# Nanobody design review: a VaFE repeat-containing surface-anchored protein

The target is a VaFE repeat-containing surface-anchored protein from Actinomycetes.

Target sequence, possibly a single domain: MTSKKVEPKNPVIKTKASLDGDQVKAGAKVVDTVSYEDLIPGKEYTLSAQLINKADESVVGEGSAKFTPEQASGSTKVEIVVNDSVKGVVESAVAFETLTSAVVDKDGNEVSEETKIA

Starting nanobody, numbered sequentially along the chain: QVQLVESGGGSAQPGGSLRLSCAVSGSLSNIFRMGWFRQAPGKQRELVARIFSPDGFINYADSVKGRFTISRDNGWNTVYLQSNSLKPEDSAVYYCNVRDFLRTFSDYYDYWGQGTQVTVSS

Predicted complex (target, then binder):
Amino acid sequence: MTSKKVEPKNPVIKTKASLDGDQVKAGAKVVDTVSYEDLIPGKEYTLSAQLINKADESVVGEGSAKFTPEQASGSTKVEIVVNDSVKGVVESAVAFETLTSAVVDKDGNEVSEETKIA
Amino acid sequence: QVQLVESGGGSAQPGGSLRLSCAVSGSLSNIFRMGWFRQAPGKQRELVARIFSPDGFINYADSVKGRFTISRDNGWNTVYLQSNSLKPEDSAVYYCNVRDFLRTFSDYYDYWGQGTQVTVSS
């Protein structure tokens, strides 16, 4: 019986999600394009985004998207909706994205619960 | 077993300078931002400066703008605070802080160093 050591993968997601205050008001919808590298083709991933007010680090919007990449590198989109409770405009915000999967870890091992990828 | 270790504190004269460093070790998941906070005796801990990882944006407290500069290395292993034109009011314990998002997107953890004392003579 032989076993092989799986080489570690370095999944990376990249985005530019700094937003001006005019775009960040109650009910606004912002589409963010997120590039990725070193994902496992054919496996489902969840991209989650939180829009954060930089003045106080409060979460002022959220979004998520599921996708199944056909290649290890590519891009996908997530729609972020600004909370209805936001008053006026948020002068300066940043989107913070994370990537998870309920089927695979970063190295390609099967998992049975939502697992952080990047 | 993330550890933050501050260094560079000490005594200074008014108008002097100190450079604080914070060495970060251990495995962090998703660093959202690093920052420096300070606490004088009898006062609440207050933000001094922070830098956000997604876009590199920097906040400074109004009381330190133009005098202090936050920076970091490319790997987020060290964060610095260059503290110029020091005033007696800057005397405090200075803490390094890292906000890290953990296994899920709804959870974060703040890691704190043990602090380094800055004392500016009056």

All structures and binding outcomes here are computational estimates, and none has been measured.

## CDR2, CDR1 and the target's Lys54–Glu57 loop

With S53A, the binder is predicted to grip the target about as well as before. Its Ser53 only grazes target Phe96, and alanine makes no lasting contact. A hydrogen bond from binder Asp55 to target Ser18 disappears at little apparent cost. The starting design remains the current lead.

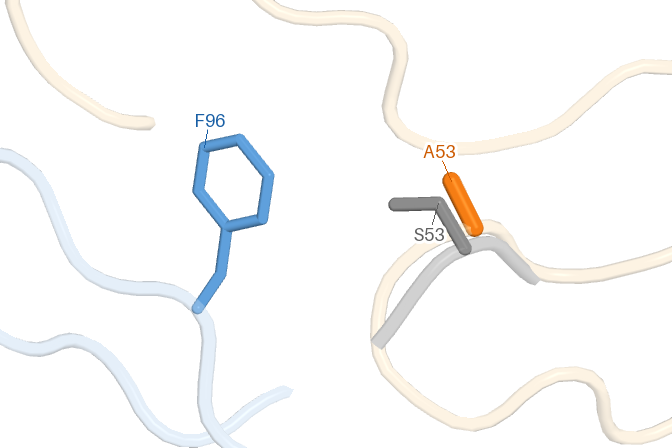
S53A beside target Phe96, with the old side chain gray, the new one orange and the target's residues blue. Throughout, dashed lines are the polar contacts of just the one model drawn; the text goes by what most predictions agree on, which may be fewer bonds.

My read on R50D is a probable loss in predicted affinity. Binder Arg50 forms a salt bridge with target Glu57 and hydrogen bonds to the backbone of target Lys54 and Ala55. The mutant cannot be placed reliably, plausibly because aspartate is too short for those bonds and repels the glutamate.

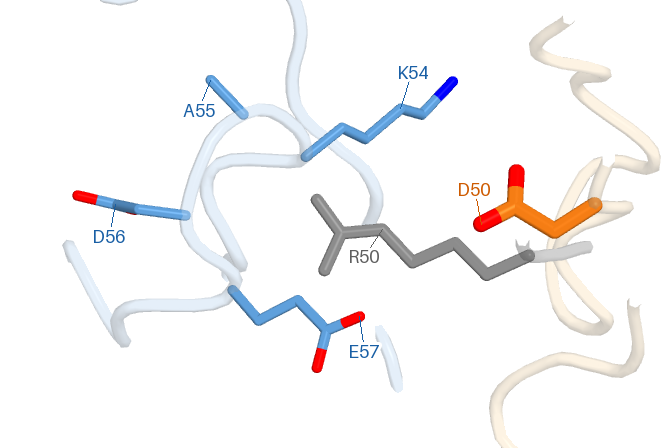
R50D with target Lys54, Ala55, Asp56 and Glu57.

What happens to modelled binding with F32H is that it goes down. Phe32 in CDR1 lies against target Ile52, Glu57, Val94 and Phe96, a largely hydrophobic patch. The mutant has no dependable binding geometry, but polar histidine is presumably a poorer match there.

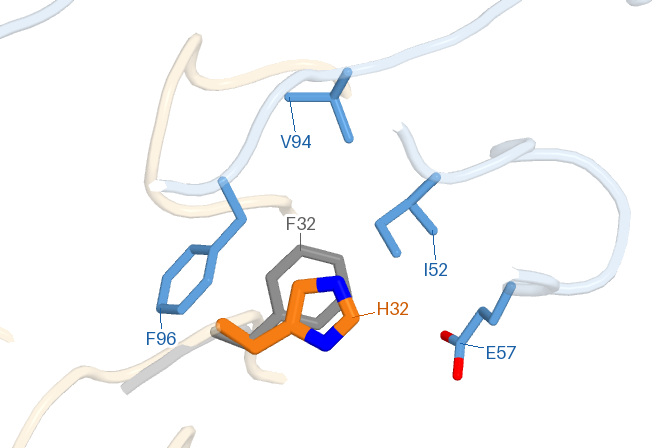
F32H with target Ile52, Glu57, Val94 and Phe96.

## The target's strand face and its margins

As a variant of the current lead, Y108F is a stronger predicted binder. Tyr108 in CDR3 has no stable contact, whereas phenylalanine rests on target Ile52, suggesting that the ring settles there more easily without its hydroxyl. The binder also shifts, gaining a hydrogen bond from its Asn30 to target Thr98 and losing the one from its Asp55 to target Ser18. This mutant becomes the current lead.

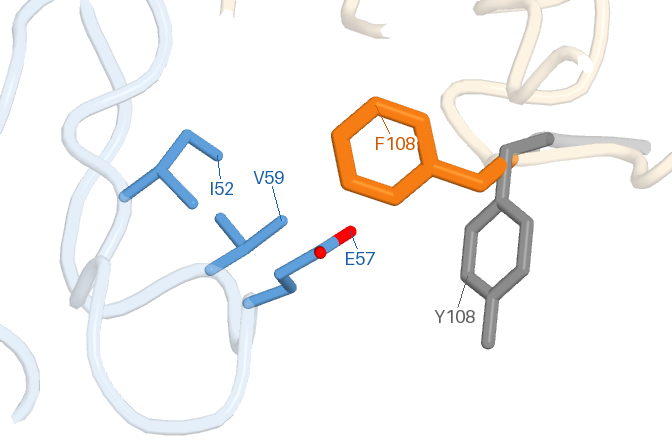
Y108F with target Ile52, Glu57 and Val59, the old binder superimposed on the new pose.

Evaluated together, S29G and F108Y are expected to bind more weakly than the current lead. Binder position 29 keeps its backbone hydrogen bond to target Lys116, and binder Phe105 gains contact with target Ser48, but the restored tyrosine lets go of target Ile52. Given the previous mutant, that reversal is the likelier cause.

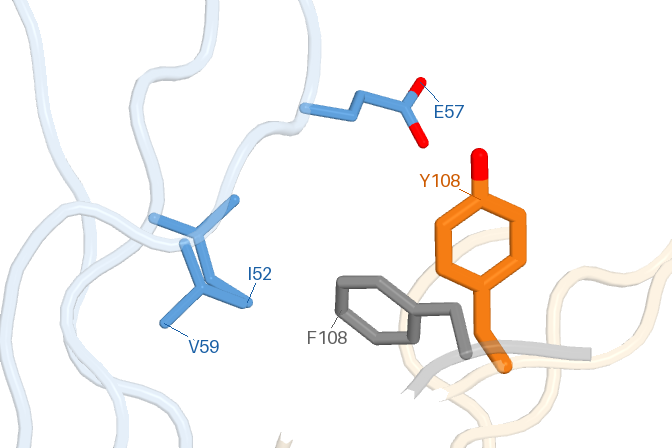
F108Y with target Ile52, Glu57 and Val59.

With P54R, the binder's computed grip is worse. Like the CDR2 proline it replaces, arginine touches target Val94 and Phe96, and it adds hydrogen bonds to the target's Thr15 and Ala95 backbone and a salt bridge to target Glu97. Binder Asp55 loses touch with target Val94, but the contacts do not clearly explain the decline.

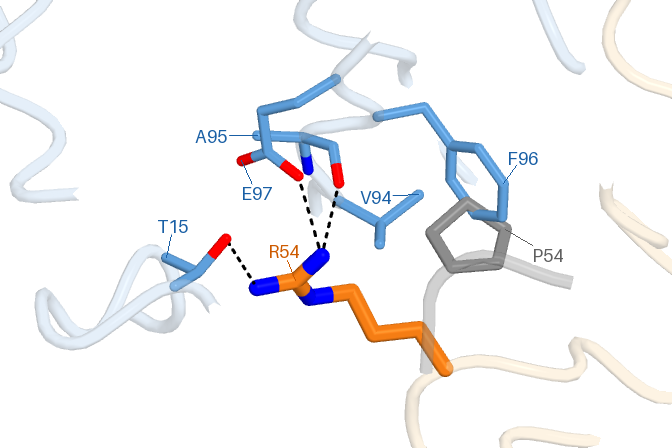
P54R with target Thr15, Val94, Ala95, Phe96 and Glu97.

My read on R103I is a probable gain in predicted affinity. Arg103 in CDR3 meets only target Thr100, while isoleucine also covers target Thr98 and Lys116. A branched hydrocarbon likely suits the threonine methyl groups and the lysine's aliphatic stem. Binder Phe108 now reaches target Phe96 too, and the replacement joins the current lead.

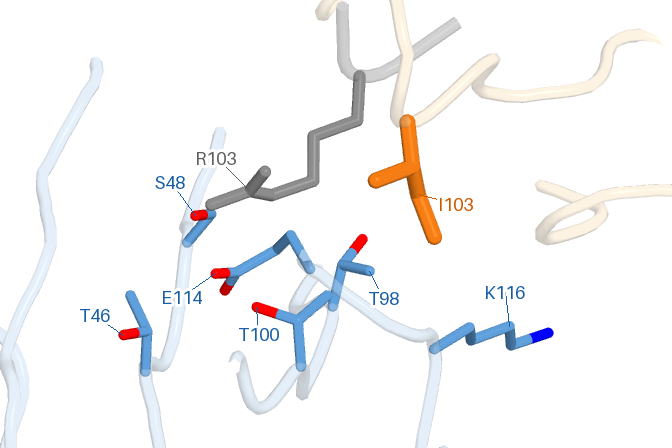
R103I with target Thr46, Ser48, Thr98, Thr100, Glu114 and Lys116.

With S106R, modelled binding stays put. Binder Ser106 has no persistent partner, and arginine merely brushes target Ser48, so the position seems peripheral. The replacement is not kept.

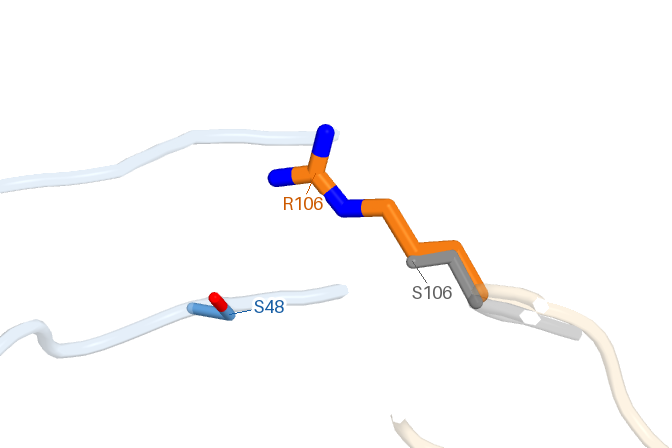
S106R beside target Ser48.

As a variant of the current lead, D55S is a far weaker predicted binder. Asp55 in CDR2 forms a salt bridge with target Lys54 and leans on target Val94. Serine cannot supply the negative charge, which may be why this mutant finds no convincing placement.

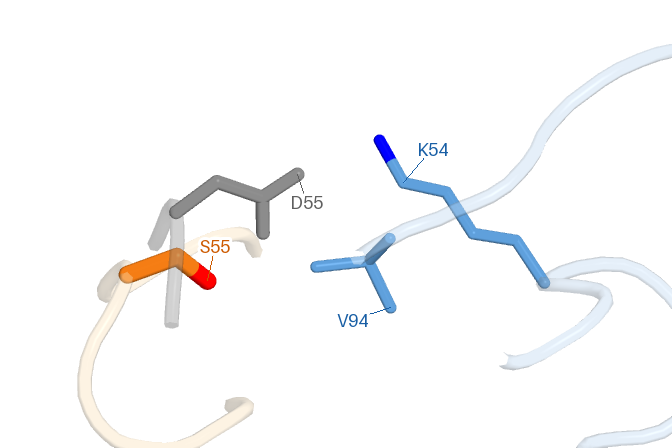
D55S with target Lys54 and Val94.

Evaluated as a pair, F32L and F101Y are expected to bind more strongly than the current lead. Binder Leu32 keeps target Ile52 and Phe96 while giving up Glu57 and Val94. Tyr101 in CDR3 retains the phenylalanine's contacts with target Gln50 and Phe96 and adds Thr98. A smaller nonpolar side chain and a longer aromatic one may fit this face better, though neither can be credited alone. Both are carried forward.

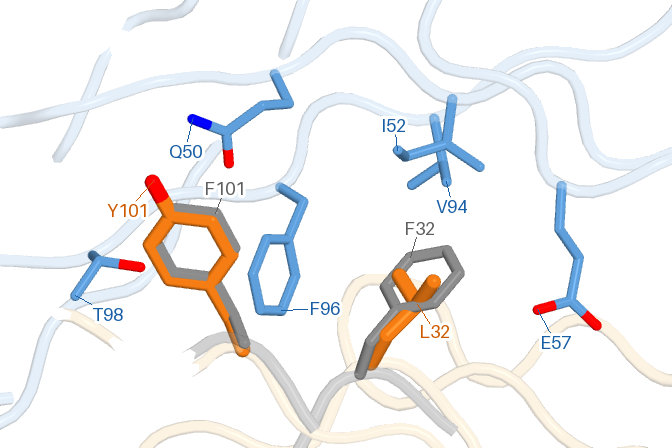
F32L and F101Y with target Gln50, Ile52, Glu57, Val94, Phe96 and Thr98.

With P54Y and N59D, the binder is predicted to hold the target less well. Its Tyr54 hydrogen bonds to target Thr15 and keeps Val94 but leaves Phe96, while its Asp59 loses the asparagine's faint contact with target Lys54. Binder Phe108 gains target Gln50, but binder Leu32, Arg50 and Phe52 lose target Ile52, Ala55 and Lys54, respectively. This wider loosening could stem from either replacement.

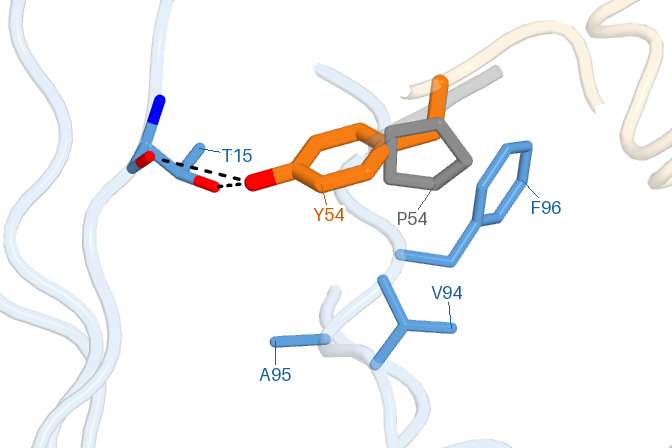
P54Y with target Thr15, Val94, Ala95 and Phe96.

## The salt bridges and neighbouring strands

My read on D55L is a probable large loss in predicted affinity. Leucine roughly matches aspartate in shape but cannot pair with target Lys54, and no trustworthy complex emerges. As with serine, the missing charge is the likely reason.

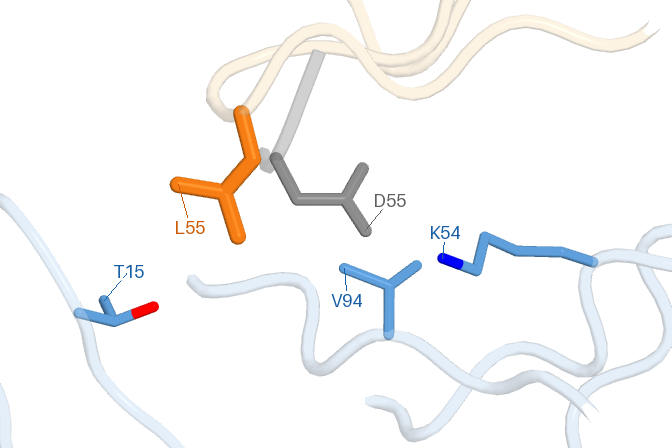
D55L with target Thr15, Lys54 and Val94, the mutant superimposed on the earlier design's pose.

What happens to computed binding with R99H is that it falls sharply. Arg99 in CDR3 forms a salt bridge with target Glu57, which histidine scarcely reaches. The site appears to need arginine's length and positive charge.

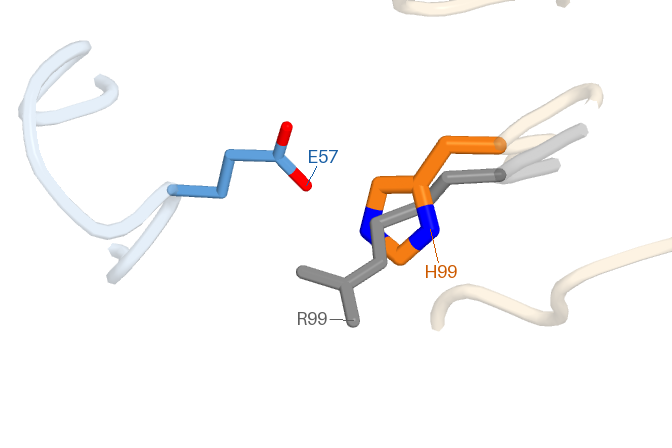
R99H beside target Glu57.

As a variant of the current lead, the N30D and L32Y mutant is a far weaker predicted binder. Binder Asn30 sits against target Phe96, Thr98 and Lys116, hydrogen bonding to Thr98 and the Glu97 backbone. Aspartate lacks its amide donor, and tyrosine brings bulk and a hydroxyl to where binder Leu32 meets target Ile52 and Phe96. Either could be responsible, and the mutant's placement is too uncertain to tell.

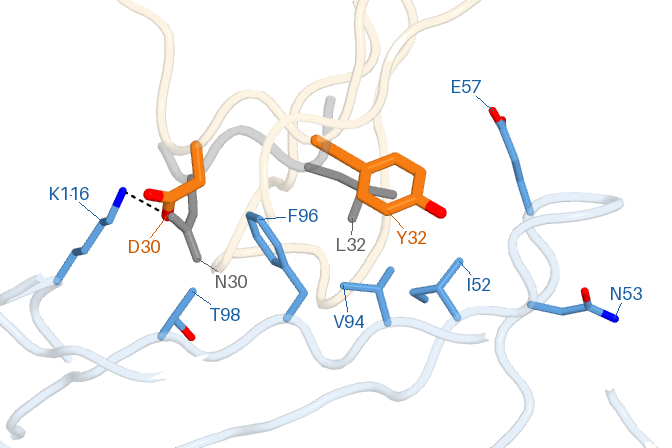
N30D and L32Y with target Ile52, Asn53, Glu57, Val94, Phe96, Thr98 and Lys116.

Evaluated next, D55Y is expected to bind more weakly than the current lead. Tyrosine leaves target Lys54 and Val94 for Thr15, Lys16 and Ala17, with a hydrogen bond to the Thr15 backbone. Binder Asn30 also gains a hydrogen bond to target Lys116. These contacts may soften the loss relative to serine or leucine without making up for the salt bridge.

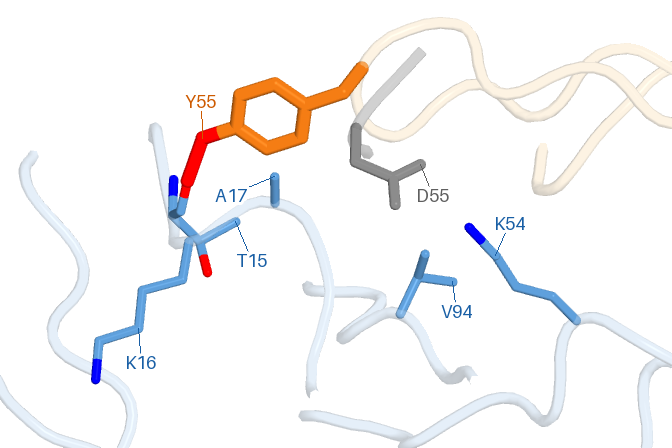
D55Y with target Thr15, Lys16, Ala17, Lys54 and Val94.

With I103S, the binder's modelled grip weakens. Serine keeps none of the isoleucine's contacts with target Thr98, Thr100 and Lys116, supporting the idea that nonpolar bulk matters here.

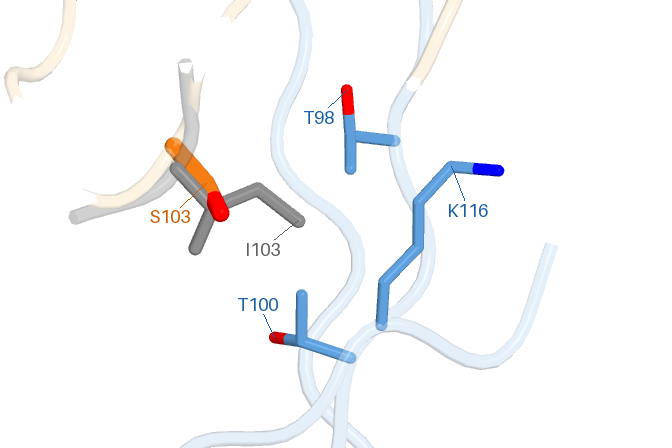
I103S with target Thr98, Thr100 and Lys116.

My read on R33Y with D55F is a probable steep drop in predicted affinity. Uncharged rings replace binder Arg33, which pairs with target Glu57, and binder Asp55, which pairs with target Lys54. No reliable arrangement results. The lost salt bridges are a plausible cause, though their shares cannot be separated.

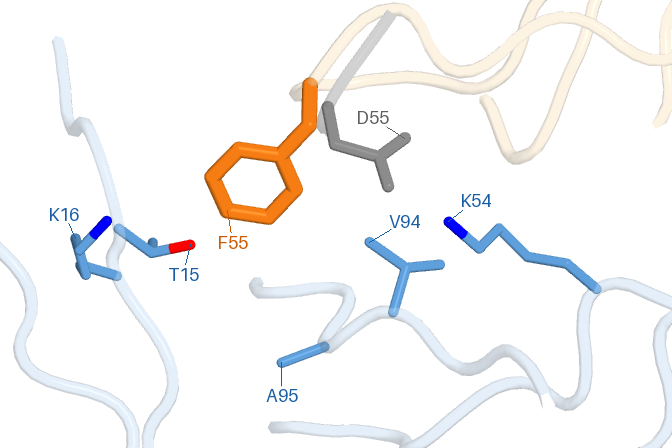
D55F with target Thr15, Lys16, Lys54, Val94 and Ala95, the mutant superimposed on the earlier design's pose.

With P54V, computed binding holds about level. Valine covers target Val94 and Phe96 as proline does, although binder Asp55 slips off target Val94. A compact nonpolar residue seems sufficient, and the current lead keeps its proline.

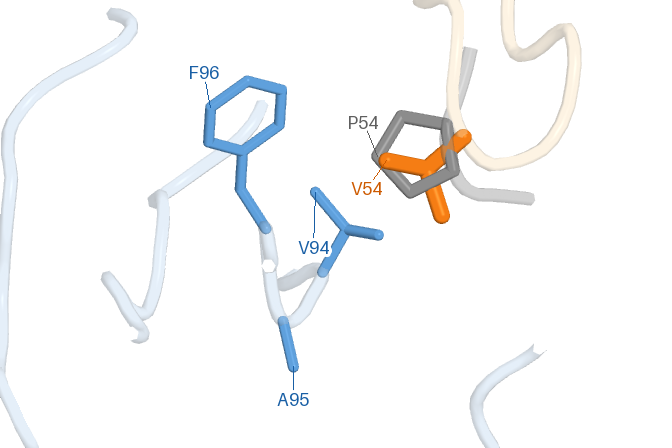
P54V with target Val94, Ala95 and Phe96.

## The whole interface

The best design carries F32L, F101Y, R103I and Y108F. It is predicted to bind far better than the starting nanobody, and its interface is modelled with confidence.

Final sequence: QVQLVESGGGSAQPGGSLRLSCAVSGSLSNILRMGWFRQAPGKQRELVARIFSPDGFINYADSVKGRFTISRDNGWNTVYLQSNSLKPEDSAVYYCNVRDYLITFSDFYDYWGQGTQVTVSS

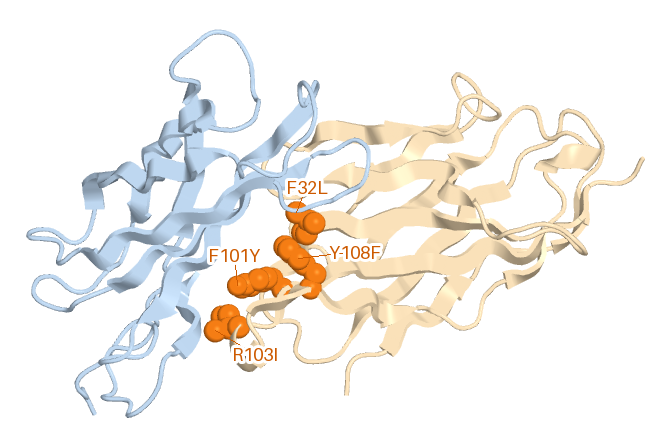
The final complex, with the target pale blue, the binder pale orange and the side chains that differ from the start as orange spheres.

At the target's loop, the predictions favor complementary charges: binder Arg33, Arg50 and Arg99 around target Glu57, and binder Asp55 opposite target Lys54, which binder Phe52 and Phe57 also touch.

On the target's strands, they favor mostly nonpolar side chains. Binder Leu32 and Phe108 cover target Ile52 and Phe96, and proline or valine at binder position 54 covers target Val94 and Phe96. Binder Tyr101, favored together with Leu32, spans target Gln50, Phe96 and Thr98, while binder Ile103 lies across target Thr98, Thr100 and Lys116. The binder's Asn30 and Ser29 backbone add hydrogen bonds.

The predictions argue against removing the binder's salt-bridging charges, putting polar side chains at its positions 32, 103 or 108, or placing bulky ones at 54. New hydrogen bonds toward target Thr15 appear only in mutants predicted to bind more weakly.